Researcher: The target is an HTH hxlR-type domain-containing protein from Bacteroidota.

Target sequence: MQIAIAFNEMFFGDSFMKPIQKRSDCPVSSGLDVFGDKWTLLILRDMMFFGKTSFSEFLCSSEKIASNILTDRLNLLHQEGFVTKHPAPENKSKFLYTLTDKAIDLVPVITEISLWGIQHTNAKDVMQIAEKMKKNKTRAIKEIQDQLRAAANQ

Starting minibinder: SKKERIKELRKKIKELKKLLKKYGLESEFVDTHFAHISEALDYAEKSGESPEDILDYLEKFLDENIKELQ

Computed backbone of the complex, before any changes:
């Protein structure tokens, strides 16, 4: 009993034991309670725009996410219905992650963060976001979402 | 060396899995974490860049959990 309690605290840390806490009824606040973490949003970016599906792919991001943080955030994304988790076909000890419709609804949010960053910081348009959105942002976002939904049904 | 370090970490993973089974601490969450640990080691092994942060973290994590359960 004592060993099991101590193990859970050490192995998983404090974040494993805490559900998302609601701060207010404000929709902005409610959204941020779920996805208002930079690592959560960067993982979603990697899935949406770079097609990443595996832990090792997320681990090699330019922002150099620590492996324990990545584990925690993928578990949260799974728990909150942003991703589904599947055993890999050729290695059942490995998991692949797929975006849900709930997460794909965040494509406009990630897009606007990127556009703001391109305009107001020294960030480069490495994902070609401004170029993709040039003619018709609403249509470009819809096309990205449609592609992601089609891939999720495979 | 990096190769020897990774070999030792894989041995520690097997040891920790045995201890968790012995104490009935297995779960889907633990299985997911071990999958992530194994992928991190595979990445570190194949990477040309030095993933010292990954290996340092995993070594500390595995050593502390094995010690706690022994």
């Amino acid at each position: 009993m004592q060993i099991a309690i101590a193990f859970n605290e050490m192995f998983f840390g404090d974040s494993f034991m805490k559900p998302i806490q609601k701060r207010s009824d404000c929709p902005v606040s409610s959204g941020l309670d779920v996805f208002g973490d930079k690592w959560t949003l960067l993982i979603l970016r990697d899935m949406m725009f770079f097609g990443k599906t595996s832990f090792s792919e997320f681990l090699c991001s330019s922002e150099k996410i620590a492996s324990n943080i990545l584990t925690d955030r993928l578990n949260l994304l799974h728990q909150e219905g942003f991703v589904t988790k599947h055993p890999a076909p050729e290695n059942k000890s490995k998991f692949l992650y797929t975006l849900t419709d709930k997460a794909i609804d965040l494509v406009p949010v990630i897009t606007e963060i990127s556009l703001w960053g391109i305009q107001h910081t020294n960030a480069k348009d490495v994902m070609q976001i401004a170029e993709k959105m040039k003619k018709n942002k609403t249509r470009a976002i819809k096309e990205i979402q449609d592609q992601l939904r089609a891939a999720a049904n495979q | 060396s990096k190769k020897e370090r990774i070999k030792e970490l894989r041995k520690k993973i097997k040891e920790l899995k045995k201890l968790l089974k012995k104490y009935g601490l297995e779960s889907e969450f633990v299985d997911t974490h071990f999958a992530h640990i194994s992928e991190a080691l595979d990445y570190a092994e194949k990477s040309g860049e030095s993933p010292e942060d990954i290996l340092d973290y995993l070594e500390k994590f595995l050593d502390e959990n094995i010690k706690e359960l022994q």

Modeller: Every structure and every effect on binding here is computed, not measured.

Researcher: Binder L69, in helix 3, only grazes target I3. What does L69K do?

Modeller: Predicted affinity falls, so the starting design remains the incumbent. The candidate cannot be placed reliably, but a charge may be unwelcome beside a hydrophobic part of the target.

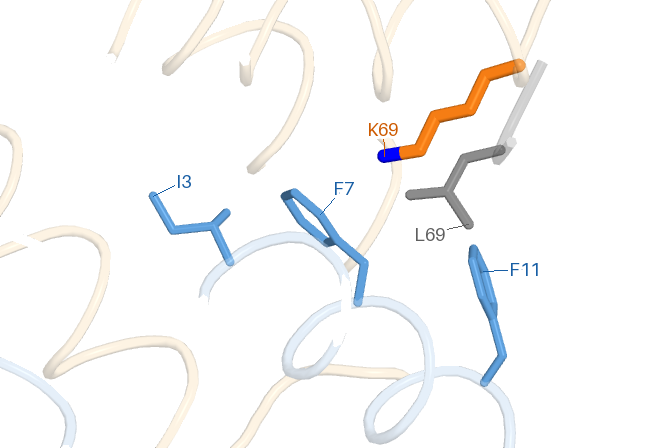
L69K near target I3, F7 and F11, with the old side chain gray, the new one orange and target residues blue. These views use one predicted model apiece and draw its polar contacts as dashes; the text goes by what most predictions agree on, which may be fewer bonds.

Researcher: What about H36W+E64W? H36, in helix 2, touches target F55, T71 and L74 and hydrogen-bonds to T71 and Y97. Binder E64, in helix 3, has no consistent partner.

Modeller: Predicted affinity falls sharply, and no dependable pose emerges. Tryptophan may be too bulky for the histidine's site, though either swap could be responsible.

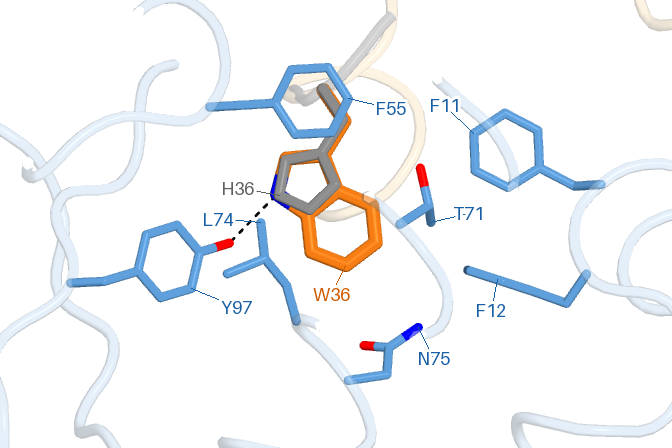
H36W among target F11, F12, F55, T71, L74, N75 and Y97.

Researcher: N65, in helix 3, rests against target M10. How does N65L fare?

Modeller: Predicted affinity is about level, and the incumbent stays. Leucine reaches target F7 and F11 as well as M10, but the added hydrophobic contact brings no evident benefit.

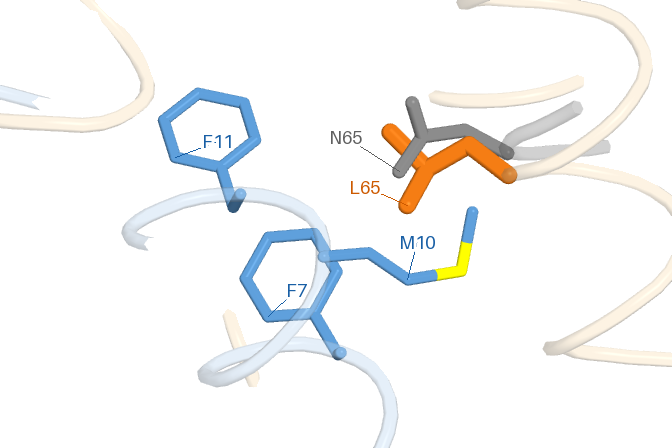
N65L beside target F7, M10 and F11.

Researcher: And H33L+H36N, both in helix 2? H33 touches target F11 and T71, while binder H36 has its hydrogen bonds to target T71 and Y97.

Modeller: There is little change in predicted affinity, so neither swap is kept. In a shifted pose, L33 adds target S67 and N68, while binder N36 keeps target F55 and T71 but loses L74 and Y97. Gains and losses may cancel.

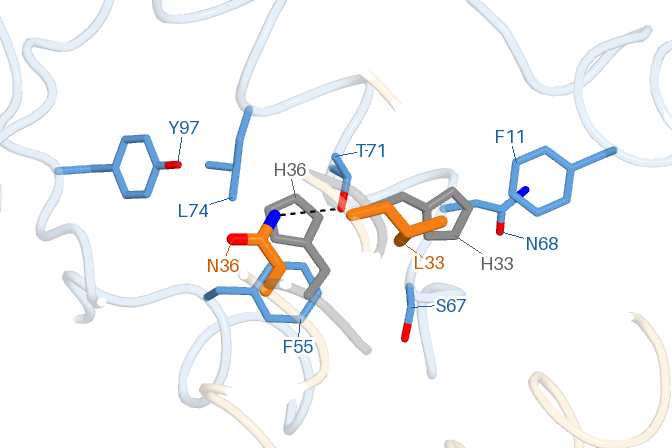
H33L+H36N with target F11, F55, S67, N68, T71 and Y97.

Researcher: A40, in helix 2, just brushes target F55 and L59. What happens with A40I?

Modeller: Predicted affinity falls. The pose is uncertain, but the branched isoleucine may need more room than is available, and it favors a helix less than alanine does.

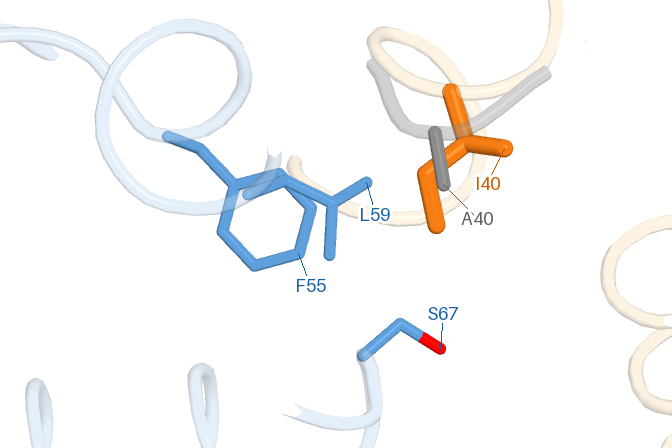
A40I near target F55, L59 and S67.

Researcher: In the same helix, V30 lies against target F7 and F11, and binder T32 hydrogen-bonds to target K85. What of V30I+T32Y?

Modeller: There is a large fall in predicted affinity, with no trustworthy pose. Added bulk or loss of that hydrogen bond could matter, but the swaps cannot be separated.

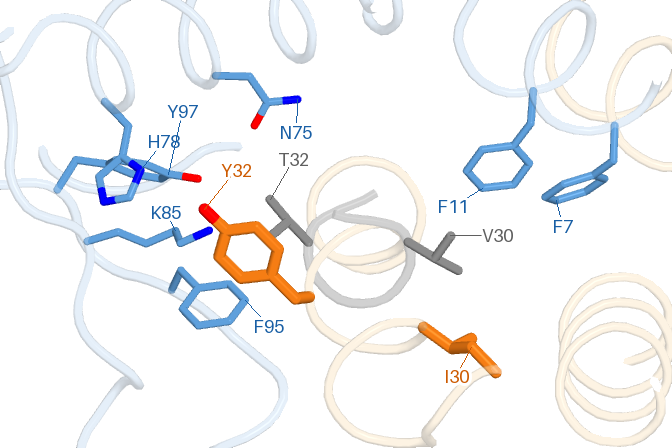
V30I+T32Y laid onto the incumbent's pose, with target F7, F11, N75, K85 and F95.

Researcher: How about A35M+E39Q, also in helix 2? A35 touches target F95. Binder E39 contacts target F55 and K94 and hydrogen-bonds to the backbone of F55 and S56.

Modeller: Predicted affinity falls steeply, and the binder's placement is again unclear. Neutral glutamine may accept backbone hydrogen bonds less well than a carboxylate, or methionine may crowd target F95.

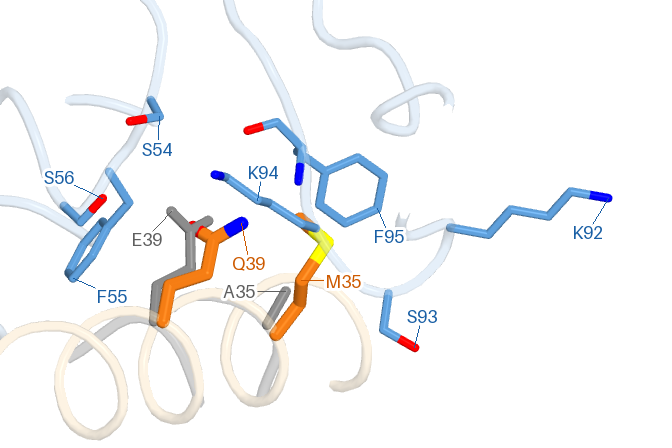
A35M+E39Q laid onto the incumbent's pose, with target F55, S56, K94 and F95.

Researcher: Binder N65 still sits against target M10. What does N65G give?

Modeller: Predicted affinity rises sharply, making this candidate the incumbent. Glycine only skims target F7, M10 and F11, but the pose shifts. Binder L16 reaches target F11, and binder F29 trades target F16 and N75 for G13 and T71. Removing the side chain may let this binder settle into a better fit.

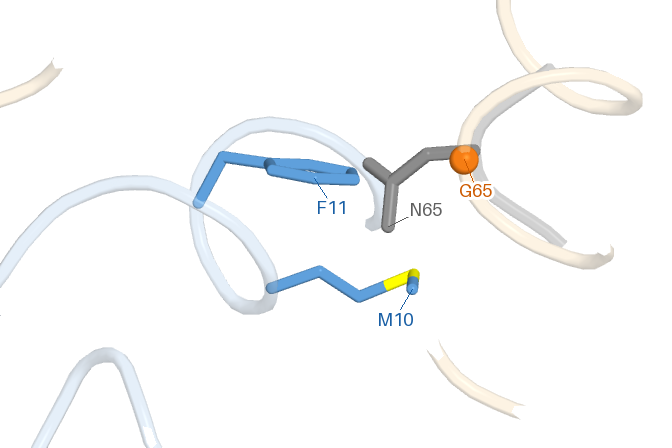
N65G with target M10 and F11, the old binder laid onto the new pose.

Researcher: From there, what about L20V+G65N? L20, in helix 1, touches target F7, and binder G65 makes only those faint contacts.

Modeller: Predicted affinity falls a long way. V20 still touches target F7, and binder N65 meets target M10 and F11. Binder L16 loses target F11, and binder H33 loses a hydrogen bond to the backbone of target N68. The pair may disturb the fit that glycine allows here.

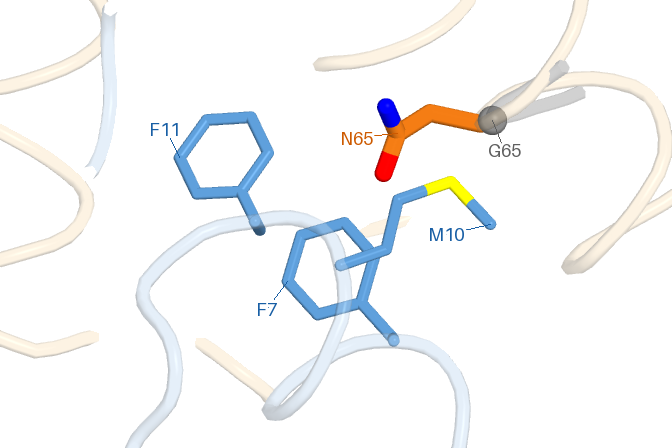
G65N beside target F7, M10 and F11.

Researcher: And L16M+H33L? L16, in helix 1, contacts target F11. Binder H33 now lies against target F11, S67 and N68, hydrogen-bonding to S67 and to the backbone of the other two.

Modeller: The fall in predicted affinity is large. M16 keeps target F11, but binder L33 touches only target N68 and T71. Leucine's side chain cannot form hydrogen bonds, a plausible cause, although the methionine may contribute.

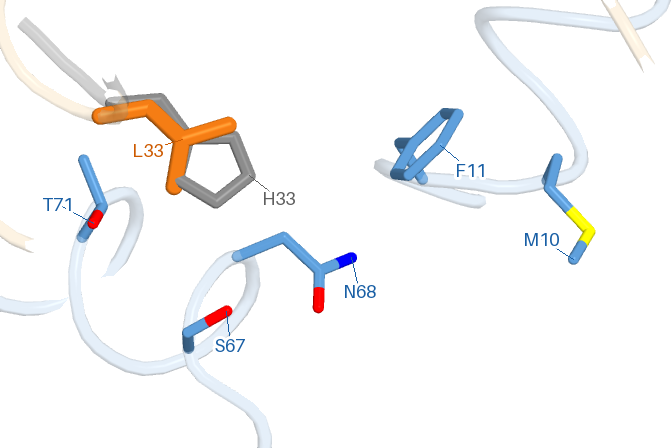
H33L among target M10, F11, S67, N68 and T71.

Researcher: In helix 3, I54 now touches target C60, and binder E64 touches target M10. How does I54F+E64W do?

Modeller: Predicted affinity falls heavily. F54 meets target L59, and binder W64 covers target A6 and M10, while binder L16, F29 and V30 lose contacts along target F11 to G13. The large rings may make their own contacts at the expense of others.

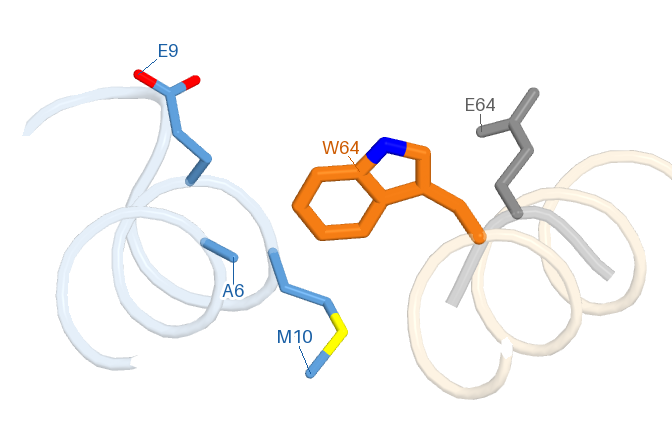
E64W near target A6, E9 and M10.

Researcher: What about Y57D+E68F, in the same helix? Y57 touches target A66 and S67, hydrogen-bonding to the serine's backbone and side chain. Binder E68 lies against target F7.

Modeller: Predicted affinity rises, and both swaps join N65G in the incumbent. D57 preserves the tyrosine's hydrogen bonds, while F68 spreads over target I3, A6, F7 and M10. A small acceptor seems suited to the polar site and a ring to the hydrophobic one, but neither can be credited alone.

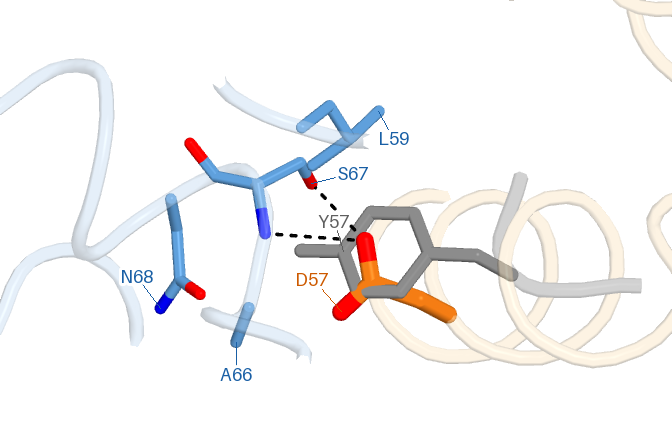
Y57D with target L59, A66, S67 and N68.

Researcher: Binder T32 hydrogen-bonds to target K85. What does T32I change?

Modeller: With this swap, predicted affinity falls. Isoleucine makes only glancing contact with target T71, N75, K85 and F95, and binder F29 loses target F12, T71 and D72. The missing hydroxyl, and with it the hydrogen bond, is a likely reason.

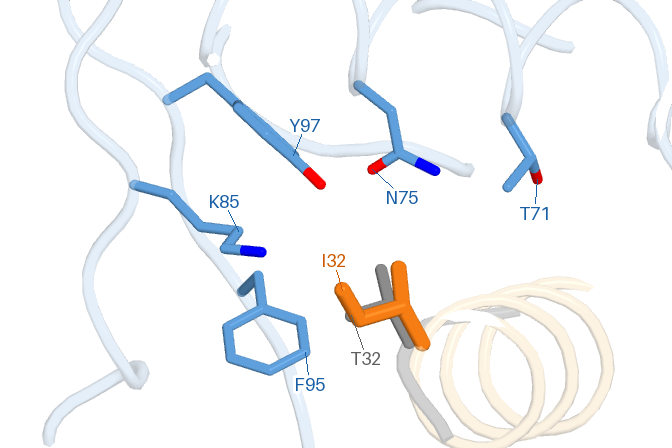
T32I among target T71, N75, K85, F95 and Y97.

Researcher: And D57F+G65F? D57 holds target A66 and S67, while binder G65 scarcely reaches target F7 and F11.

Modeller: Predicted affinity falls sharply. The pose moves, with F57 against target F11 and N68, and binder F65 against target I3, A6, F7 and M10. The lost hydrogen bonds to target S67, the bulk at binder position 65, or both may outweigh these contacts.

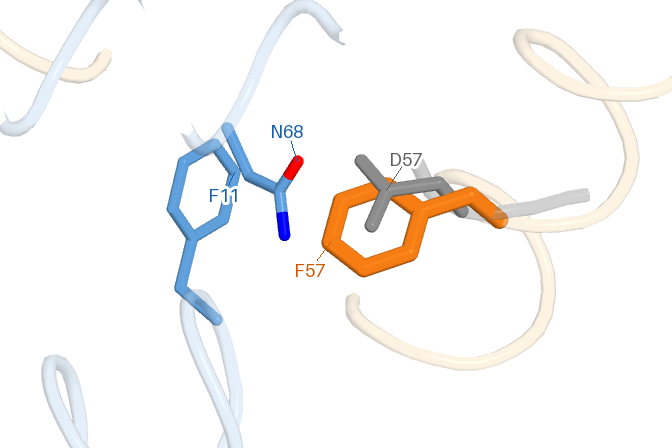
D57F with target F11 and N68, the old binder laid onto the new pose.

Researcher: How does L20V+G65N fare on this incumbent? L20 still touches target F7, and binder G65 lightly brushes target F7 and F11.

Modeller: This time predicted affinity rises, and the candidate becomes the incumbent. V20 keeps target F7, while binder N65, V30 and H33 all gain contact with target F11. The same pair is harmful without Y57D+E68F, so those swaps probably alter how it is accommodated. The contacts do not fully explain the reversal.

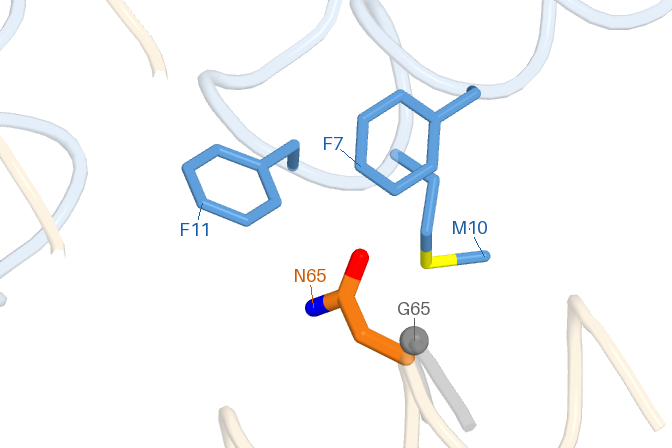
G65N with target F7, M10 and F11.

Researcher: What of H33S+N65S? H33 now nestles among target F11, F12, S67, N68 and T71, with a hydrogen bond to T71. Binder N65 touches target F11.

Modeller: Predicted affinity falls. S33 retains only target F11, and binder S65 hardly reaches target M10 and F11. Binder V30 and F34 lose target F11 too. The serines may leave this region underfilled, though their shares are unknown.

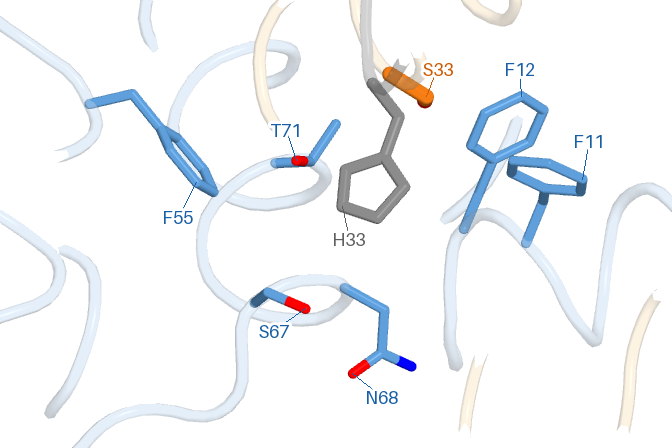
H33S among target F11, F12, F55, S67, N68 and T71.

Researcher: And H33N alone, starting from those same histidine contacts?

Modeller: Predicted affinity falls steeply. Asparagine touches target F11 and T71 but loses F12, S67, N68 and the hydrogen bond. This suggests that, in this pose, polarity alone cannot replace a ring that both fills the site and hydrogen-bonds.

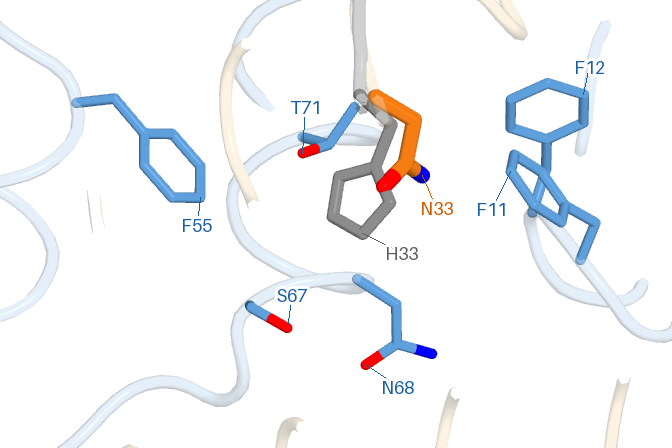
H33N among target F11, F12, F55, S67, N68 and T71.

Researcher: Which candidate ranks highest overall?

Modeller: The incumbent, which differs from the start by L20V+Y57D+E68F, with position 65 back to asparagine. Its predicted affinity is far above the starting design's, and its interface is modelled with confidence.

Final sequence: SKKERIKELRKKIKELKKLVKKYGLESEFVDTHFAHISEALDYAEKSGESPEDILDDLEKFLDENIKFLQ

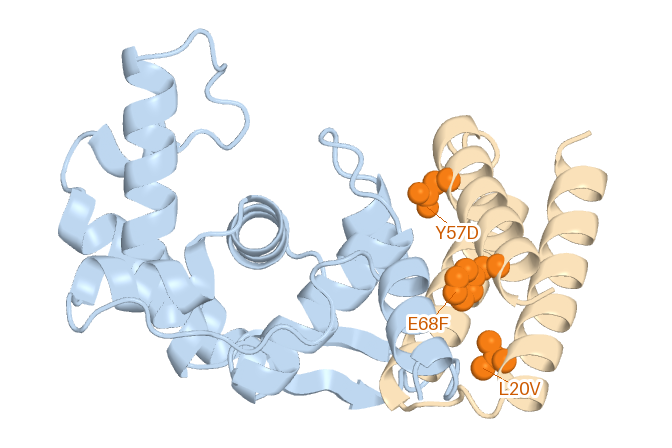
The final complex, with the target pale blue, the binder pale orange and side chains that differ from the start as orange spheres.

Researcher: What does this target want from a binder?

Modeller: The predictions favor hydrophobic cover for target F7, M10, F11, F12 and F16, supplied by binder V20, L25, F29, V30, F34, F61, F68 and L69. Alongside it, they favor well-placed hydrogen-bonding groups. Binder H33 and H36 meet target T71, binder T32 meets target K85, binder E39 meets the backbone of target F55 and S56, and binder D57 meets target S67. Single swaps support histidine at 33 and threonine at 32 most directly. The others rest on paired swaps and modelled contacts, and the starting design tolerates H33L+H36N.

The predictions disfavor lysine at binder position 69, isoleucine in place of the small A40, and the pairs that put large rings at 32, 36, 54, 64 or 65. Extra contact alone does not ensure higher predicted affinity. Positions 20 and 65 depend on their surroundings, so swaps there are worth reassessing whenever the rest of the binder changes.